# Reading the interface of a minibinder against LsrG

The binder covers a patch of the autoinducer 2-degrading protein LsrG, from Alphaproteobacteria, made of a helical face, neighbouring strands and the loop joining them. The starting design is a helical minibinder of 83 residues.

Target sequence: MFVVTVEVVLKEDVIEELRSAFLAMDKASAEEAGCIKYVSSADVHDPRIIRIYEEWESMDALTLHFKTPHMTEFQKVFASVEASSMQAKVYEISRELPFPN

Starting binder: MKSYKEEARELIEELEEYLEENGDKIKLSDLISFSEDFFLLIYEMSKSGEISYEEFIEVLNLDSDNARELLEKMIKRLKKIIE

Predicted structure:
């Protein structure tokens, strides 16, 4: 199992204009084979910061995700949007531990 | 069919041209597209054995507080891989 975390910082606060695109992407991605979880969130303090939390069964599933039609449509929405930064990290998960009581 | 080293050289050229043309005005769509192309290429190189799994993991994690620097890191890592 792999966890992917993405943090994007936009140059401008345009999240209201992008909200529907994020909702459509999250829904379509969650339906992909090998996708365990796919959730976009806005930072509660800075509306320019968007975080995407992803869980994938395999790296191969992640490579197929990048080739989907909904990924292509998603990218088109951002053709005029400038980013200050992006951080993307992949974690290979050995096991999930129970939450301590 | 191109070799993975030739694909890497082409991606380096595309990144260098993009940075020259755009300066600090990095579009999110382009940042996403380059990040996907980078990941796909290094993953295929790892599967083929051209880089080790450890090398793949080392180059996979891109973090920067600056979008331009992120693209510059991709260039540096690709150049090191094809040395």
């Amino acid at each position: 199992m792999f966890v992917v975390t993405v943090e994007v910082v936009l140059k401008e606060d345009v999240i209201e204009e992008l909200r529907s695109a994020f909702l459509a992407m999250d829904k379509a991605s969650a339906e992909e084979a090998g996708c365990i979880k796919y959730v976009s969130s806005a930072d509660v303090h800075d509306p320019r910061i968007i975080r995407i939390y992803e869980e994938w069964e395999s790296m191969d599933a992640l490579t197929l995700h990048f080739k989907t039609p909904h990924m292509t449509e998603f990218q088109k929405v951002f053709a005029s949007v400038e980013a200050s930064s992006m951080q993307a990290k992949v974690y290979e998960i050995s096991r999930e531990l129970p939450f301590p009581n | 069919m191109k070799s993975y080293k030739e694909e890497a050289r082409e991606l380096i050229e595309e990144l260098e041209e993009y940075l020259e043309e755009n300066g600090d005005k990095i579009k999110l769509s382009d940042l996403i597209s380059f990040s996907e192309d980078f990941f796909l290429l290094i993953y295929e190189m790892s599967k083929s054995g051209e880089i080790s799994y450890e090398e793949f993991i080392e180059v996979l994690n891109l973090d920067s507080d600056n979008a331009r620097e992120l693209l510059e890191k991709m260039i540096k890592r690709l150049k090191k891989i094809i040395e």

All structures and binding changes here are computed, and none is measured in the lab. Each mutant is built from the best design so far, and mutations always refer to the binder.

## 1. L31S

Consider L31S: predicted affinity falls sharply from that of the starting design. L31, in the binder's second helix, rests against target M86, which serine hardly reaches. The binder's nearby D24, K25 and I26 also lose hold of target K11, E82 and A83, so leucine may help seat that loop.

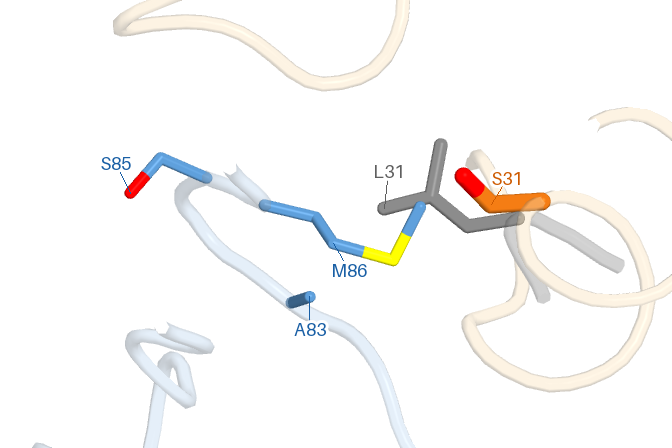
L31S beside target A83, S85 and M86, with the old side chain gray, the new one orange and target residues blue. Throughout, dashed lines are the polar contacts of just the one model drawn; a bond that most other predictions lack is treated as absent in the text.

## 2. S29L/L62Y/D63H

When S29L/L62Y/D63H is applied, binding is expected to weaken greatly. Leucine at 29 touches target Q75, F78 and A79 but gives up serine's hydrogen bonds to the F78 backbone. Tyrosine loses the backbone bond to target A88, and histidine the salt bridge to target K89. Any of these losses could be responsible.

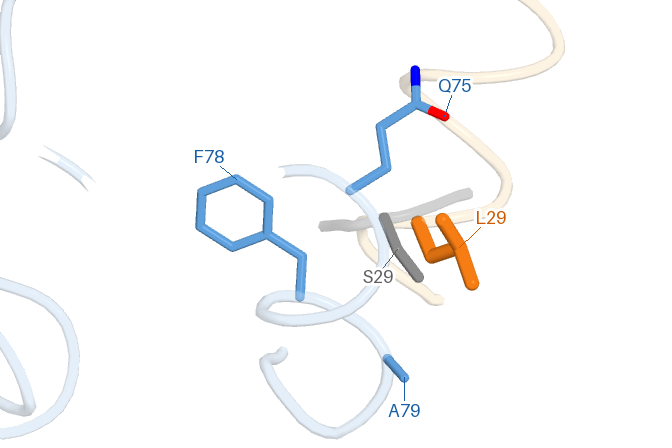
S29L with target Q75, F78 and A79.

## 3. Y43N/A67N

Applied to the starting design, Y43N/A67N strongly disfavors predicted binding. Y43 lies across target M59 and T63 and hydrogen-bonds to target D60, whereas the shorter asparagine only bonds to T63. N67 trades a backbone pairing with target S84 for contacts with A83 and S85, and binder residues 24 to 26 lose their contacts. Either mutation could be at fault.

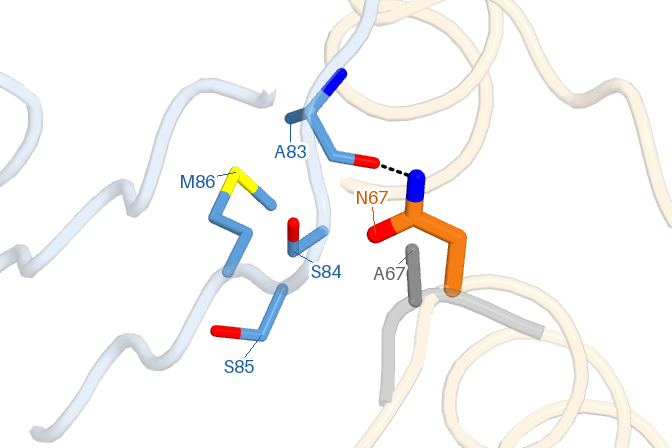
A67N among target A83, S84, S85 and M86.

## 4. L31Y

Swapping in L31Y leaves a weaker predicted binder. Tyrosine still meets target M86, yet binder residues 24 to 26 let go, as they do with serine. Touching the methionine is apparently not enough, and leucine's size and shape probably matter.

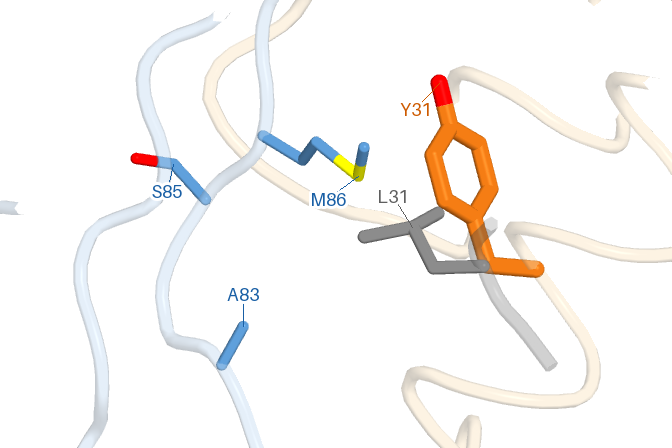
L31Y next to target A83, S85 and M86.

## 5. L60F

With L60F, the complex is predicted to form less readily. Both side chains, in the binder's third helix, lean on target V90, and binder D63 even gains a hydrogen bond to target Q87. The contacts don't explain the decline.

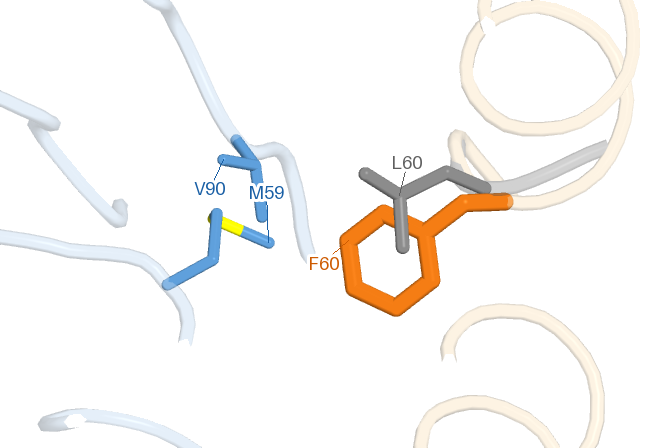
L60F near target M59 and V90.

## 6. L31F/D63E/A67S

The L31F/D63E/A67S mutant is the weaker binder in the prediction. F31 keeps contact with target M86, and E63 keeps the salt bridge to target K89 while leaving Q87. S67 loses the backbone bond to target S84. Binder residues 24 to 26 detach again, echoing the other changes at 31, though F31 is not tested alone.

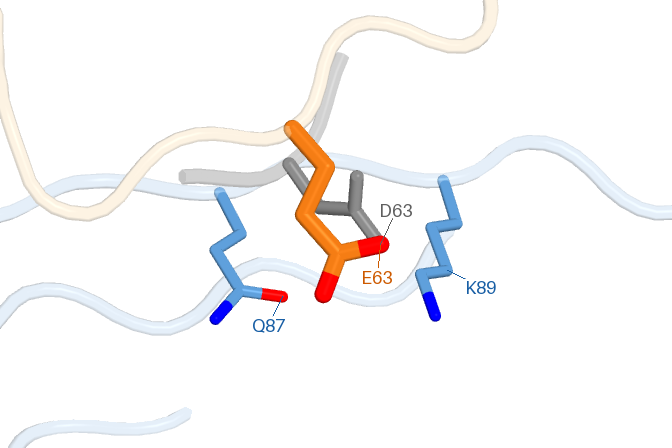
D63E with target Q87 and K89.

## 7. K27G/L40E/L62F

Consider K27G/L40E/L62F: modelled affinity is lowered. Glycine removes the salt bridge to target E82. Glutamate at 40 loses target T63 and sets a charge against target F66, a likely poor match. F62 drops the backbone bond to target A88, and binder S29 loses its backbone pairing with target F78. These costs can't be separated.

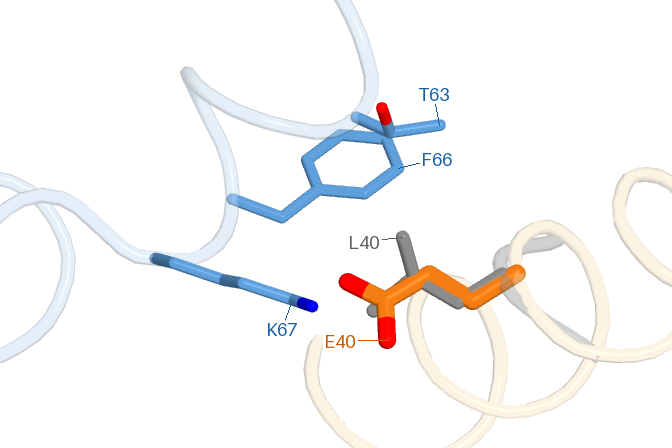
L40E facing target T63, F66 and K67.

## 8. D24N

When D24N is applied, predicted binding stays about the same. The backbone hydrogen bond between this loop position and target K11 disappears, and asparagine only grazes target E82. That bond seems dispensable on its own. The starting design remains the reference.

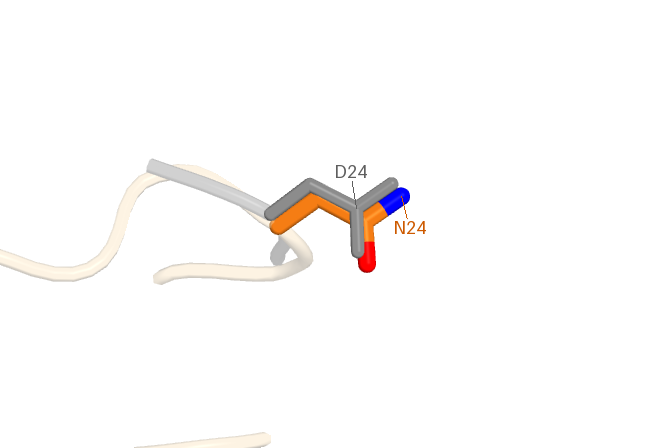
D24N, with no target residue close enough to be drawn.

## 9. E36N/N66S

Applied to the starting design, E36N/N66S favors predicted binding and becomes the best design so far. N36 keeps target F66 but gives up glutamate's contact with M71 and hydrogen bond to Q75. Position 66 only brushes target S84 and S85 either way. Elsewhere, binder K27 settles against target E82, and D63 bonds to target Q87. Removing a charge beside hydrophobic residues may help, but neither mutation is isolated.

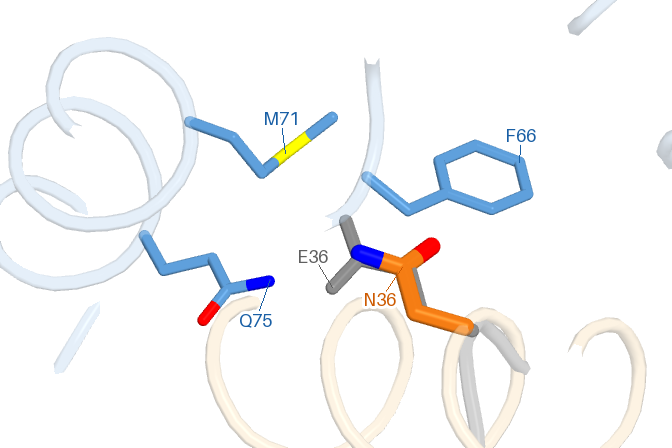
E36N with target F66, M71 and Q75.

## 10. I26M/L28N/L60P

Swapping in I26M/L28N/L60P gives a far weaker predicted binder, which cannot be placed reliably on the target. Beforehand, I26 pairs with the backbone of target A83, L28 nestles among target V8, F78 and A83, and L60 touches target V90. A polar group in that greasy pocket and a proline in a helix are both plausible culprits.

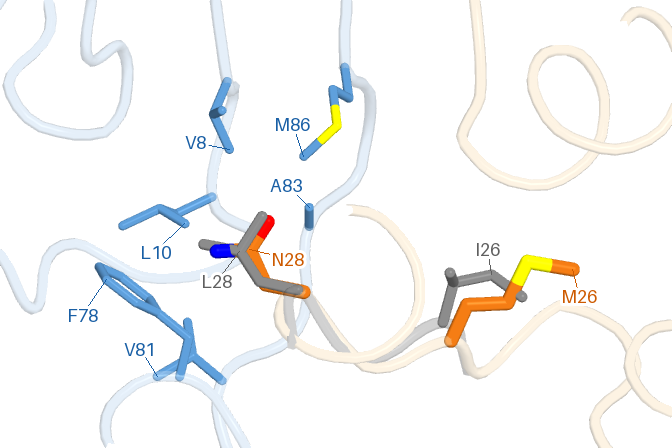
L28N and I26M around target V8, L10, F78, V81, A83 and M86.

## 11. F56L/L62F/S66R

With F56L/L62F/S66R, the complex is expected to form less readily. The smaller L56 mostly loses target M59, and R66, like serine, scarcely meets the target. This time F62 keeps the backbone bond to target A88 and adds contact with M86, but binder K27 loses its salt bridge to target E82. The added packing apparently fails to offset the losses.

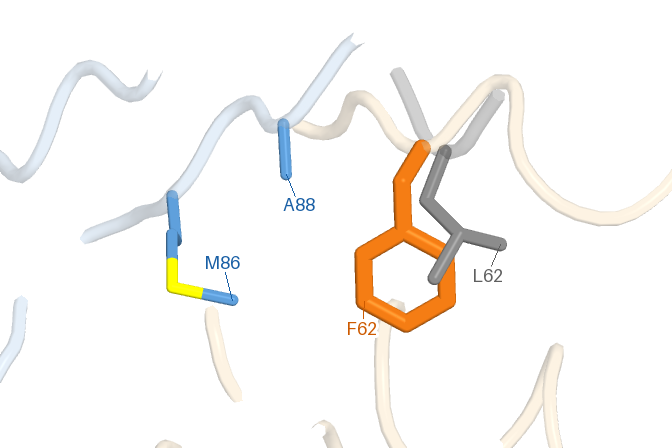
L62F beside target M86 and A88.

## 12. L40Y/Y53K/L62I

The L40Y/Y53K/L62I mutant is predicted to be neither appreciably stronger nor weaker, and is not kept. Y40 holds target T63 and K67 but loses F66. K53 replaces a hydrogen bond to target E92 with a salt bridge, and I62 shifts its backbone bond from target A88 to Q87. Binder L60 and N61 release target V90. Gains and losses may cancel.

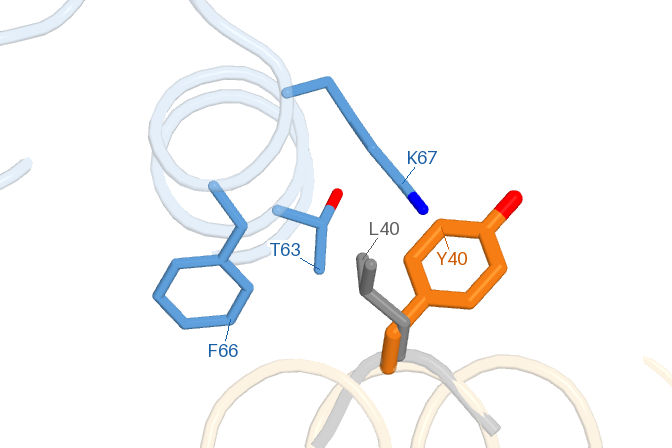
L40Y against target T63, F66 and K67.

## 13. S29G

Consider S29G: predicted affinity is raised, and the mutation is carried forward. Glycine sheds serine's side-chain contacts with target F78 but preserves the backbone pairing. Binder K27 now reaches target A79 and S80, and I32 reaches target F74. Having no side chain here probably lets the helix sit closer, which fits the poor showing of the mutant containing S29L.

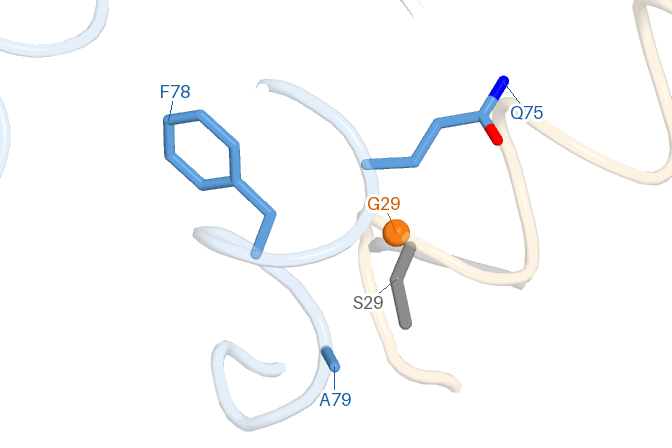
S29G with target Q75, F78 and A79.

## 14. L28S/L31Y/D63Y

When L28S/L31Y/D63Y is applied, modelled binding weakens greatly. S28 retains the backbone bond to target V81 but no longer reaches V8 or A83, presumably leaving the pocket underfilled. Y31 still touches target M86, while position 63 makes little contact before or after. L31Y is unfavorable alone in the starting design, so L28S cannot take all the blame.

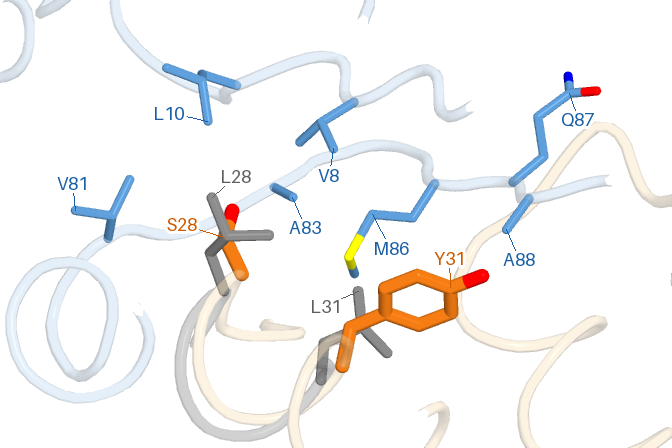
L28S and L31Y near target V8, L10, V81, A83 and M86.

## 15. K25R/L40I/L62I

Applied to the best design so far, K25R/L40I/L62I favors predicted binding and is adopted. Arginine adds a salt bridge to target E82, which lysine merely touches. I40 keeps leucine's contacts with target T63, F66 and K67. Position 62 goes from glancing contact to nothing steady, and binder Y53 and L60 release target E92 and V90. The new salt bridge is a plausible, unisolated source of the gain.

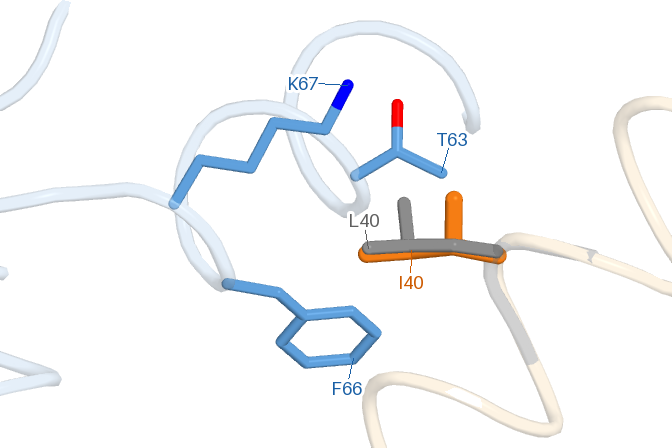
L40I with target T63, F66 and K67.

## 16. S33A

Swapping in S33A leaves an about equally good predicted binder, so it is not kept. Both residues only skim target Q75 from the second helix. Contacts appear elsewhere, including binder Y53 with target E92, without a clear benefit.

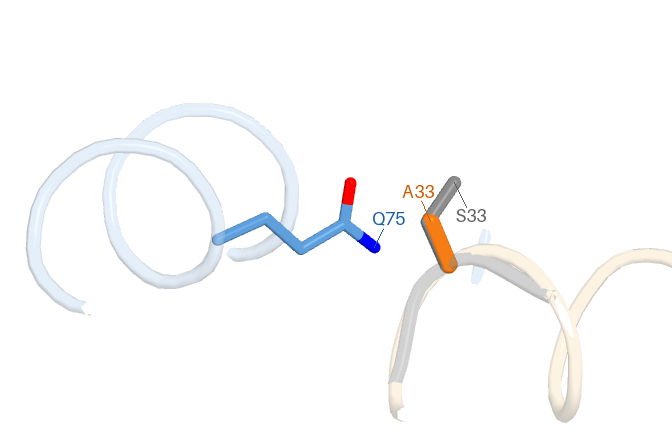
S33A near target Q75.

## What this target wants

The best design overall is mutant 15, carrying K25R/S29G/E36N/L40I/L62I/N66S. It is predicted to bind far better than the start, with a confidently modelled interface.

Final binder: MKSYKEEARELIEELEEYLEENGDRIKLGDLISFSNDFFILIYEMSKSGEISYEEFIEVLNIDSDSARELLEKMIKRLKKIIE

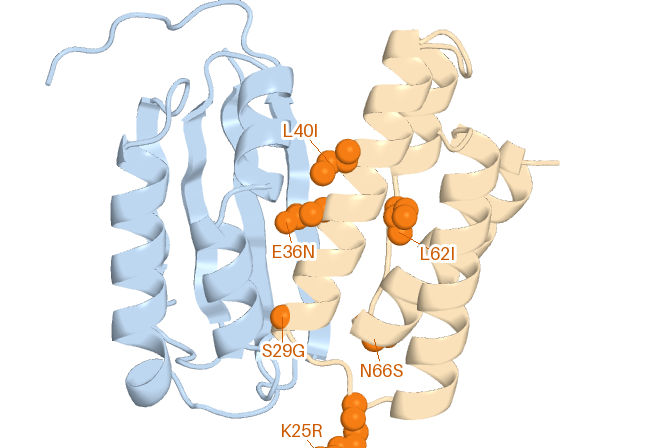
The final complex, with the target pale blue, the binder pale orange and side chains that differ from the start as orange spheres.

The predictions favor an interface carried by the binder's second helix and the loop before it. That means leucine at 28 for the pocket of target V8, F78 and A83, glycine at 29 against the target F78 backbone, and leucine at 31 on target M86. In the loop, positive residues at 25 and 27 pair with target E82, while binder I26 bonds to the target A83 backbone.

Along the target's helical face, the favored design uses hydrophobic I32, F39, I40 and F56, a neutral N36, and Y43 and K47 directed at target D60. Binder A67 pairs with the backbone of target S84. Most of these choices are not tested singly. Binder positions 24 and 33 tolerate the conservative swaps tried, and contacts with target V90 and E92 appear expendable.

The clearest things to avoid in these predictions are serine or tyrosine at 31 and phenylalanine at 60. Combined mutants also argue, less directly, against polar residues at 28, bulk at 29, glycine at 27, negative charge at 40, smaller side chains at 43 or 56, and proline at 60.